Biochemist: The target is an anti-sigma factor antagonist from Chloroflexota, or possibly one domain of it: MAAANIVVNVRQISTKVGIIDIQGEVSASAEKALMDAYAQIGIASTRVIILNFTQMGYMNSSGIGLLVTLLIRVNRQKQHLQAYGLSEHYQQIFKLTRLSDVIHLYATEQDALQVAHTL

The starting binder is a nanobody, numbered sequentially along its chain: QVQLVETGGGLVQPGGSLKLSCAASGSVSGMLVLGWYRQAPGKQRELVATMTSGGYIDSEDSVKGRFTISRDNAKNTVYLQMNSLKPEDTAVYYCNAILLIGRLTWYWGQGTQVTVSS

The two are predicted to dock like this:
């Protein structure tokens, strides 16, 4: 078994909104944990998936590839992908790479949830 | 700086097979995701299958078991093996590469026509 540098927790807030809590490293090794979490939360009624990066310590280009793959699946299911909790460093990376154009960033869980309830 | 060229399309009878190829040229460093999409007349372009640089494959349910994405790193080529073709598979098939070189960038090929008809 390869050691996973990520811990993922799924919280189903309502039938339409779910949160994936991410601790640790978002890299190639995170593939199974992230996709399994989406499978748990991505039920037919789910409209919004929120990524909580508050306890994420590290992300590399392979991890960005996984987020893009997740986004492609989310869009195919006509869902919305949001995020909160990124450090200033990663917020700048998302803006410079244009990831923030497709994964919408919020300051807090409360802010993300307020928007999610309108979708 | 990346060019994608699709080949292998054509006319085939229902139940037949085709193998599409997509040759990538130029700088392929920074590649995150490779994929195949298709667009039928009058419809929006839709995902068929993707593969990450680490080898994770995601396929649309309607093509699972019939279509297989693969790649040959030595040739910088990605493939789509299409078996048990149906008339509803008729579409222009596009190769796609998503790279991160400063910014997230989507590259597309010109497309190759696949027509499934008696």
């Amino acid at each position: 078994m390869a050691a996973a540098n990520i811990v993922v927790n799924v919280r189903q807030i309502s039938t339409k909104v779910g949160i994936i809590d991410i601790q640790g490293e978002v890299s190639a090794s995170a593939e199974k944990a992230l996709m399994d979490a989406y499978a748990q939360i991505g039920i037919a009624s789910t409209r919004v998936i929120i990524l909580n990066f508050t306890q994420m310590g590290y992300m590399n280009s392979s991890g960005i590839g996984l987020l893009v793959t997740l986004l492609i699946r989310v869009n195919r299911q006509k869902q919305h992908l949001q995020a909160y909790g990124l450090s200033e460093h990663y917020q700048q990376i998302f803006k410079l790479t244009r990831l923030s154009d497709v994964i919408h960033l919020y300051a807090t869980e409360q802010d993300a949830l307020q928007v999610a309830h309108t979708l | 700086q990346v060019q994608l060229v699709e080949t292998g399309g054509g006319l085939v009878q229902p139940g037949g097979s085709l193998k599409l190829s997509c040759a990538a040229s130029g700088s392929v460093s920074g590649m995150l995701v490779l994929g195949w999409y298709r667009q039928a007349p009058g419809k929006q372009r839709e995902l068929v299958a993707t593969m990450t640089s680490g080898g994770y494959i995601d396929s649309e349910d309607s093509v699972k078991g019939r279509f297989t994405i693969s790649r040959d790193n030595a040739k910088n080529t990605v493939y789509l093996q299409m078996n048990s073709l149906k008339p509803e598979d008729t579409a222009v098939y596009y190769c796609n590469a998503i790279l991160l070189i400063g910014r997230l960038t989507w590259y597309w090929g010109q497309g190759t026509q696949v027509t499934v008809s008696s």

Where do they meet?

Structural biologist: On a mostly helical face of the target. Ile64, Val68, Ile72 and Leu99 offer hydrophobic surface, Gly65 leaves room for a neighbouring side chain, and Glu31, Arg73, Arg76 and the loop residue Arg98 supply charges. All structures and binding outcomes here come from computation, not measurement.

Biochemist: Take Y56M with D58N, in CDR2. Tyr56 lies against the target's Glu31, Met35 and Thr69, while Asp58 pairs with its Arg73.

Structural biologist: That is a large predicted loss, with no reliable placement of the binder. Losing the ring, the charge or both could be responsible.

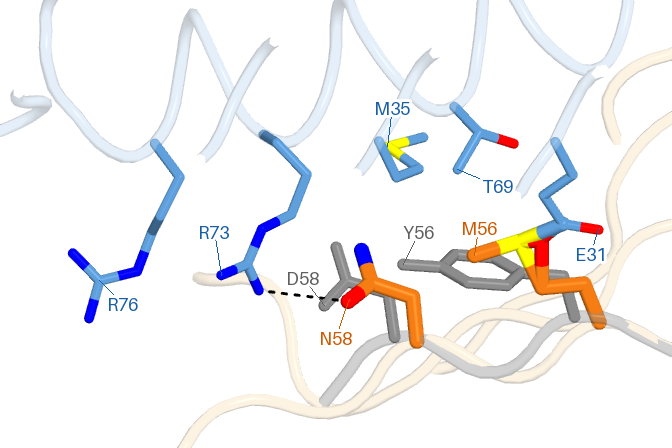
Y56M and D58N near the target's Glu31, Met35, Thr69, Arg73 and Arg76, with old side chains gray, new ones orange and target residues blue. These views use one predicted model apiece and draw its polar contacts as dashes; the text counts only contacts that most of the models share.

Biochemist: What about I98F? This CDR3 isoleucine touches the target's Val68.

Structural biologist: It is predicted to be very harmful, and the binding mode becomes uncertain. A rigid ring may not fit where isoleucine meets the helix.

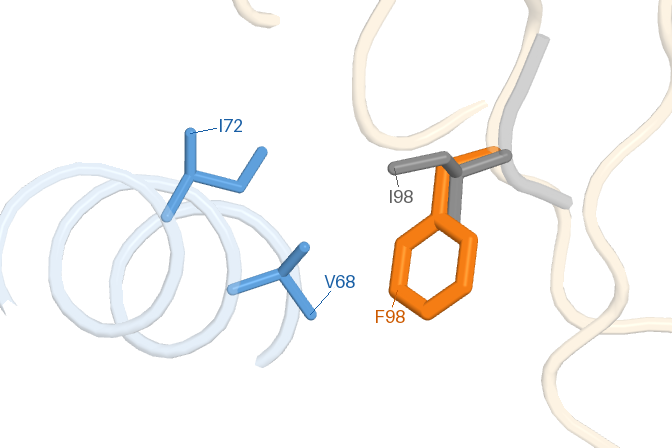
I98F beside the target's Val68 and Ile72.

Biochemist: And T52N with G54S, in CDR2? Thr52 grazes the target's Thr69, and Gly54 has no lasting contact.

Structural biologist: A predicted gain, so this variant becomes the incumbent, our best so far. Asn52 hydrogen-bonds to the target's Glu31 and Thr69, and Ser54 to Glu31. The binder's Val33 also reaches Ile72, and its Tyr56 bonds to Arg73. Small hydrogen-bond donors plausibly suit the carboxylate, though the credit can't be divided here.

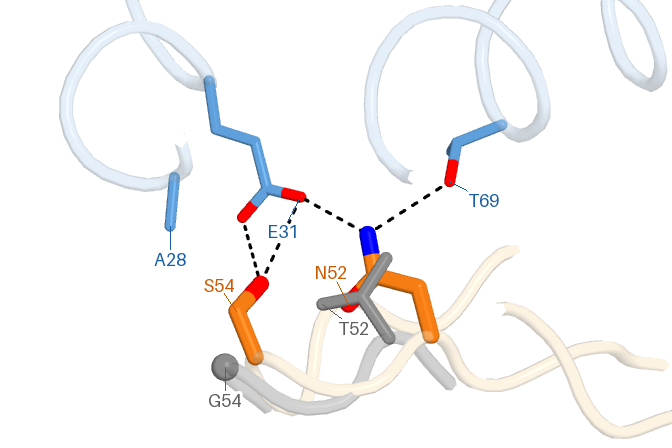
T52N and G54S with the target's Ala28, Glu31 and Thr69.

Biochemist: Consider I98L with L104S, in CDR3. Both original residues touch the target's Val68. Leu104 also meets its Leu99 and bonds backbone to backbone with its Thr97.

Structural biologist: The pair brings a large predicted loss and no trustworthy complex. Serine gives up hydrophobic surface and leucine moves a branch point, so either could spoil the packing.

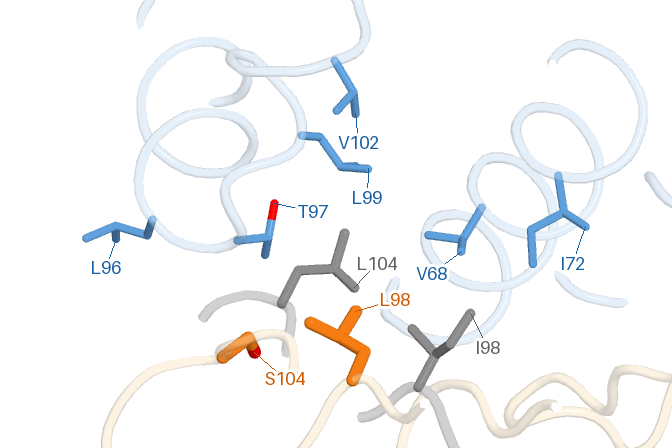
I98L and L104S near the target's Val68, Ile72, Thr97 and Leu99.

Biochemist: How does V33W fare? Val33, in CDR1, rests on the target's Val68 and Ile72.

Structural biologist: It is predicted to be strongly harmful, leaving the binder without a dependable position. Tryptophan is probably too bulky this close to the helix.

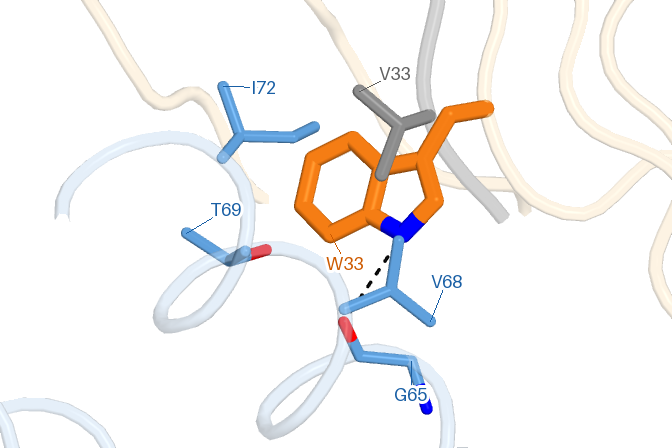
V33W facing the target's Gly65, Val68, Thr69 and Ile72.

Biochemist: Now L34M with R103E. Leu34, in CDR1, makes no regular target contact. Arg103, in CDR3, lies on the target's Thr97 and Arg98, putting two positive charges together.

Structural biologist: They are predicted to be helpful, and both enter the incumbent. Glu103 keeps that packing and forms a salt bridge with Arg98. Met34 stays off the target, and the binder's Val33 loses Val68. Turning repulsion into attraction is the likely explanation, but Met34 could contribute indirectly.

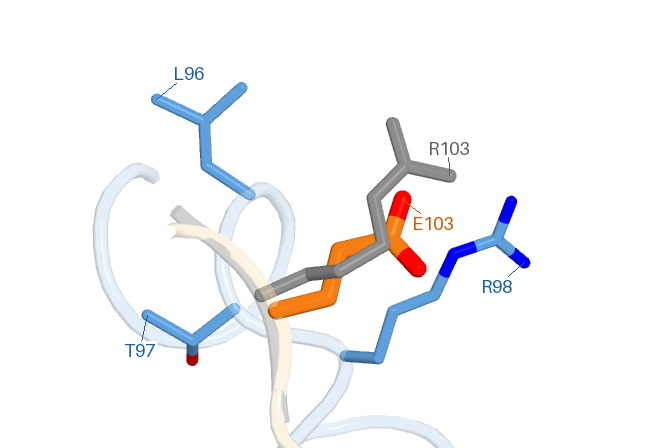
R103E beside the target's Leu96, Thr97 and Arg98.

Biochemist: What of L32Y with D58W? Leu32, in CDR1, covers the target's Gly65, and Asp58 now pairs with its Arg76.

Structural biologist: The predicted loss is large, and no convincing arrangement emerges. Tyrosine may crowd the helix, while tryptophan removes the charge facing the arginines. Either might suffice.

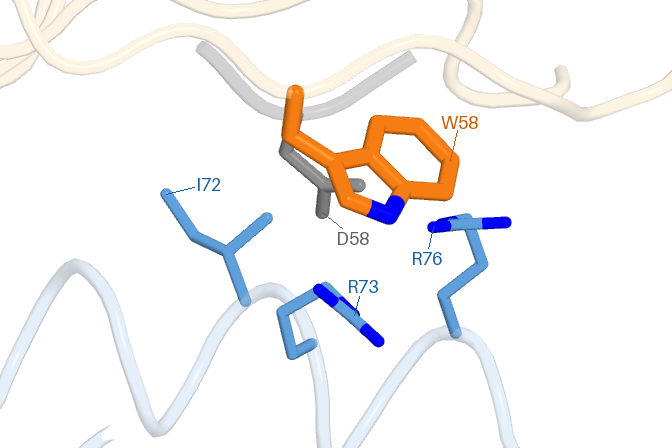
D58W, overlaid on the earlier design's pose, near the target's Ile72, Arg73 and Arg76.

Biochemist: And L104W alone? Leu104 still contacts the target's Val68, Leu99 and Thr97 backbone.

Structural biologist: That is predicted to be very harmful, with the docking left uncertain. Hydrophobicity alone seems insufficient: the larger ring probably overfills the space and could displace the backbone bond.

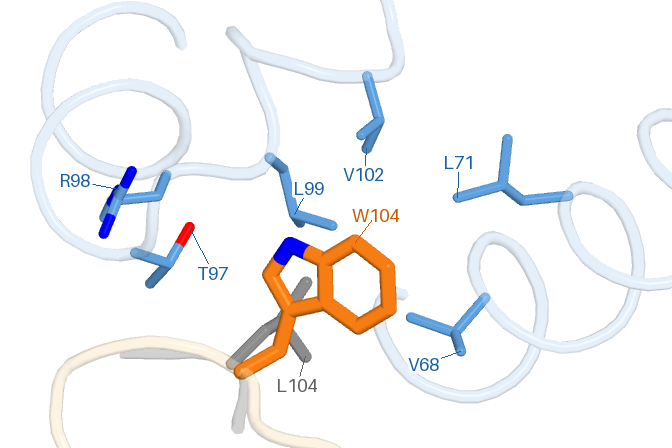
L104W among the target's Val68, Leu71, Thr97, Arg98 and Leu99.

Biochemist: Take I98M with E103S. Ile98 now touches the target's Val68 and Ile72, and Glu103 has its salt bridge to Arg98.

Structural biologist: Together they give a large predicted loss. Met98 retains only Val68, although the binder's Trp106 picks up Ile72. Ser103 still touches Thr97 and Arg98, without the salt bridge. Poorer packing at 98 or a short, neutral side chain at 103 could each matter.

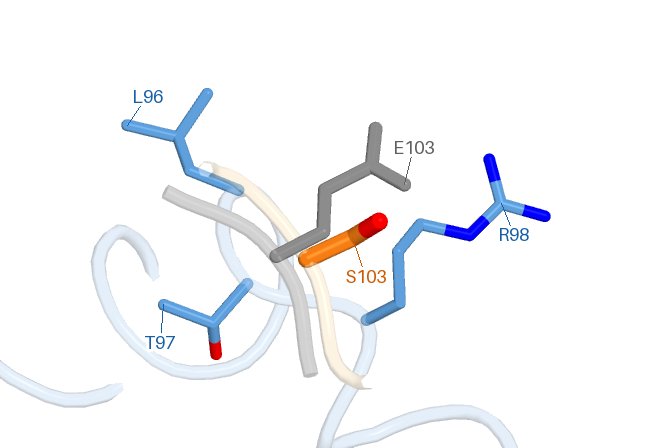
E103S next to the target's Leu96, Thr97 and Arg98.

Biochemist: What does N52H do? Asn52 hydrogen-bonds to the target's Glu31 and Thr69.

Structural biologist: It yields a predicted loss, though a more moderate one. His52 instead bonds to the target's backbone at Ser62 and Leu66 and presses on Gly65 and Leu66. The binder's Leu100 gains Ser61, but its Val33 and Ile98 both lose Ile72. The ring seems to shift the binder, giving up more than it gains.

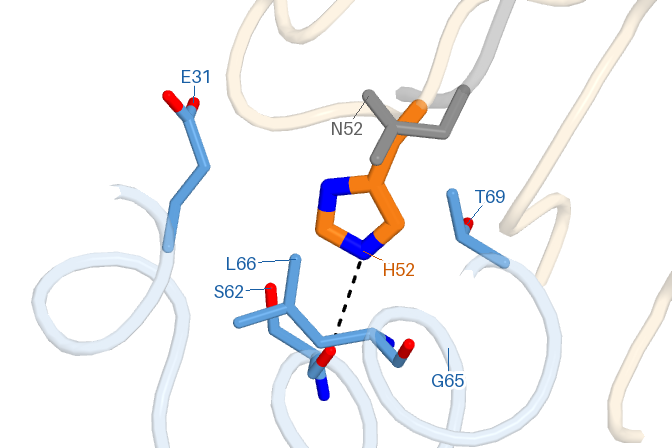
N52H with the target's Glu31, Ser62, Gly65, Leu66 and Thr69.

Biochemist: And L100V? That CDR3 leucine spans the target's Ile64 and Thr97.

Structural biologist: The mutation is predicted to be strongly harmful. Val100 keeps Thr97 but misses Ile64, and the binder's Leu104 comes off Leu99. Valine is probably too short to bridge the patch.

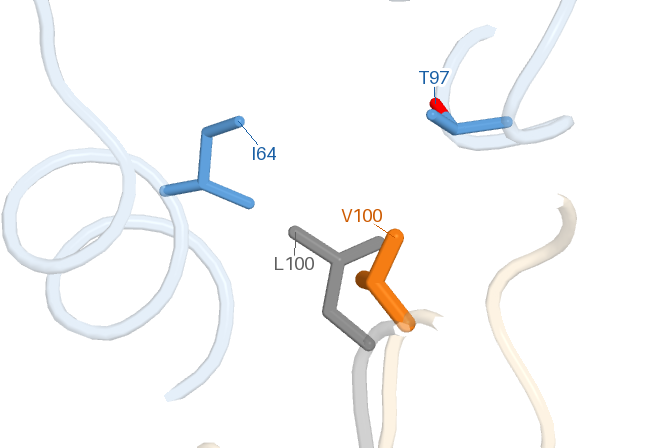
L100V near the target's Ile64 and Thr97.

Biochemist: How about E103W? Glu103 lies along the target's Thr97 and Arg98, pairing with the arginine's charge.

Structural biologist: It is a predicted gain and gives a new incumbent. Trp103 touches both residues, and the binder's Ser59 gains a backbone hydrogen bond to the target's Arg76. The salt bridge is therefore dispensable. A broad ring may cover this loop better, perhaps with a cation–π attraction to Arg98 that neither arginine nor serine could offer.

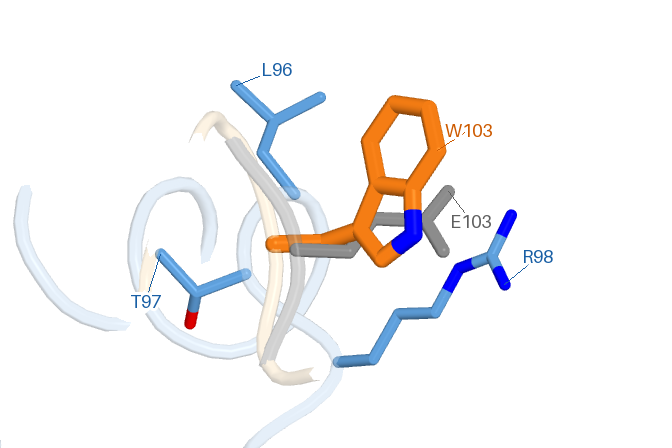
E103W against the target's Leu96, Thr97 and Arg98.

Biochemist: Consider L32E with Y56F. Leu32 sits on the target's Gly65 and Val68. Tyr56 covers its Glu31, Met35 and Thr69 and hydrogen-bonds to its Arg73.

Structural biologist: A large predicted loss follows, without a credible bound position. Glutamate would put charge against nonpolar surface, and phenylalanine lacks the hydrogen-bonding hydroxyl. Their effects can't be separated.

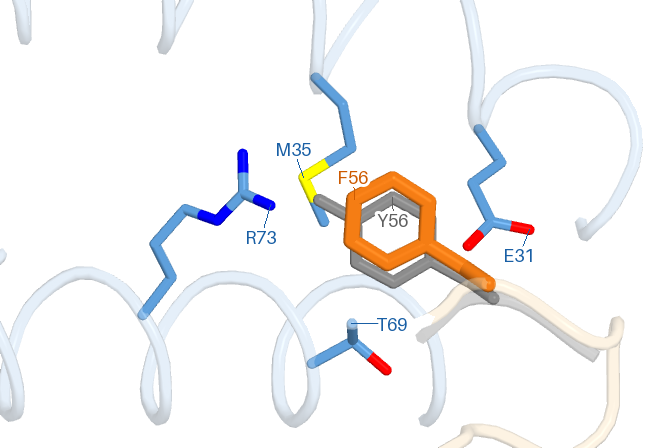
Y56F near the target's Glu31, Met35, Thr69 and Arg73.

Biochemist: What happens with S54G? It restores the starting glycine where Ser54 bonds to the target's Glu31.

Structural biologist: Reverting is predicted to be very harmful. Gly54 holds no stable contact. This isolates the serine's value in the incumbent, probably through its hydrogen bond, though glycine may also loosen the loop.

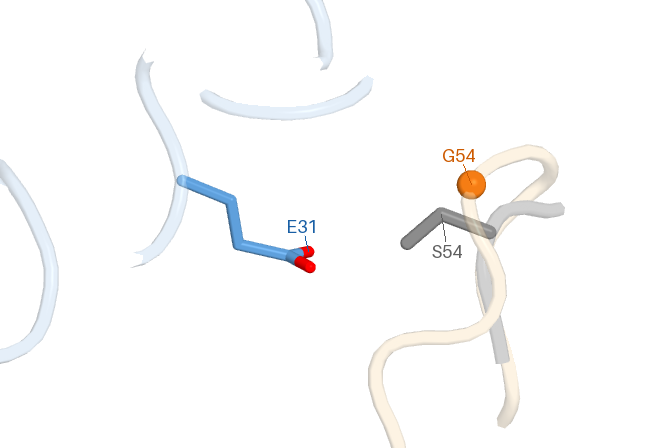
S54G opposite the target's Glu31.

Biochemist: And D58S? Asp58 now forms salt bridges with the target's Arg73 and Arg76.

Structural biologist: This gives a large predicted loss. Ser58 only brushes Arg73, and the binder's Ser59 loses its bond to Arg76. The negative charge seems important, consistent with the earlier paired variants that put asparagine or tryptophan here.

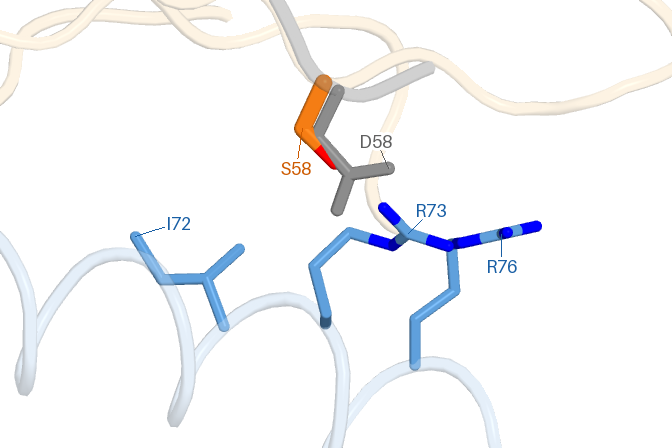
D58S with the target's Ile72, Arg73 and Arg76.

Biochemist: What about T105V? This CDR3 threonine has no persistent contact with the target.

Structural biologist: It is predicted to be helpful and joins the incumbent. Val105 also stays off the target, while the binder's Asp58 gains packing against Arg76. The contacts don't really explain the result, though valine might steady the loop.

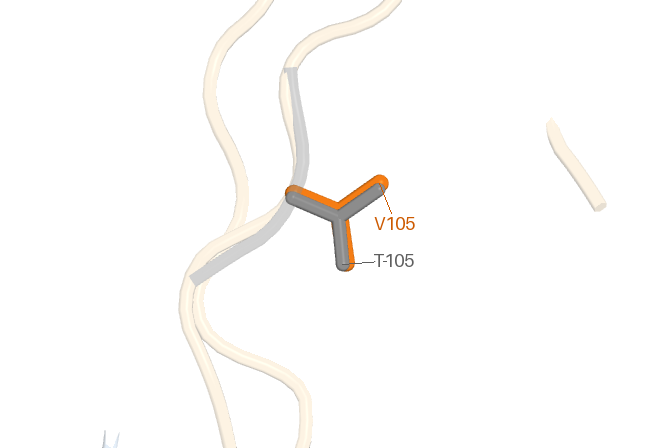
T105V, with no target residue close enough to be drawn.

Biochemist: Which design comes out best overall?

Structural biologist: That last incumbent, carrying L34M, T52N, G54S, R103W and T105V. It is a large predicted gain over the start, with a confidently modelled interface: QVQLVETGGGLVQPGGSLKLSCAASGSVSGMLVMGWYRQAPGKQRELVATMNSSGYIDSEDSVKGRFTISRDNAKNTVYLQMNSLKPEDTAVYYCNAILLIGWLVWYWGQGTQVTVSS

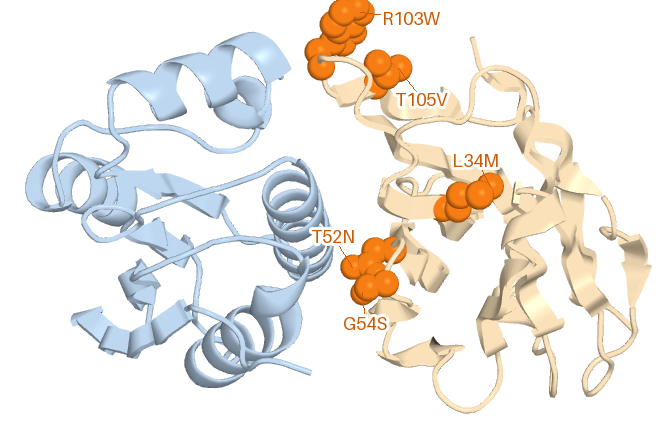
The final complex, with the target pale blue, the binder pale orange and side chains that differ from the start as orange spheres.

Biochemist: So what does this target want from a binder?

Structural biologist: The predictions favor a closely fitted aliphatic centre. The binder's Leu32, Val33, Ile98 and Leu104 cover the target's Gly65, Val68, Ile72 and Leu99, while Leu100 reaches from Ile64 to Thr97. Leu104 also holds the backbone bond to Thr97.

Around that centre, they favor small donors, Asn52 and Ser54, for the target's Glu31 and Thr69, an acid at binder position 58 for its Arg73 and Arg76, and tryptophan at 103 against its Arg98. Tyr56 is worth keeping over the target's Met35, although it was only changed in pairs.

They disfavor large rings at binder positions 33, 98 and 104, histidine at 52, a shorter side chain at 100, and removing the hydroxyl at 54 or the charge at 58. A positive charge facing the target's Arg98 is probably best avoided too.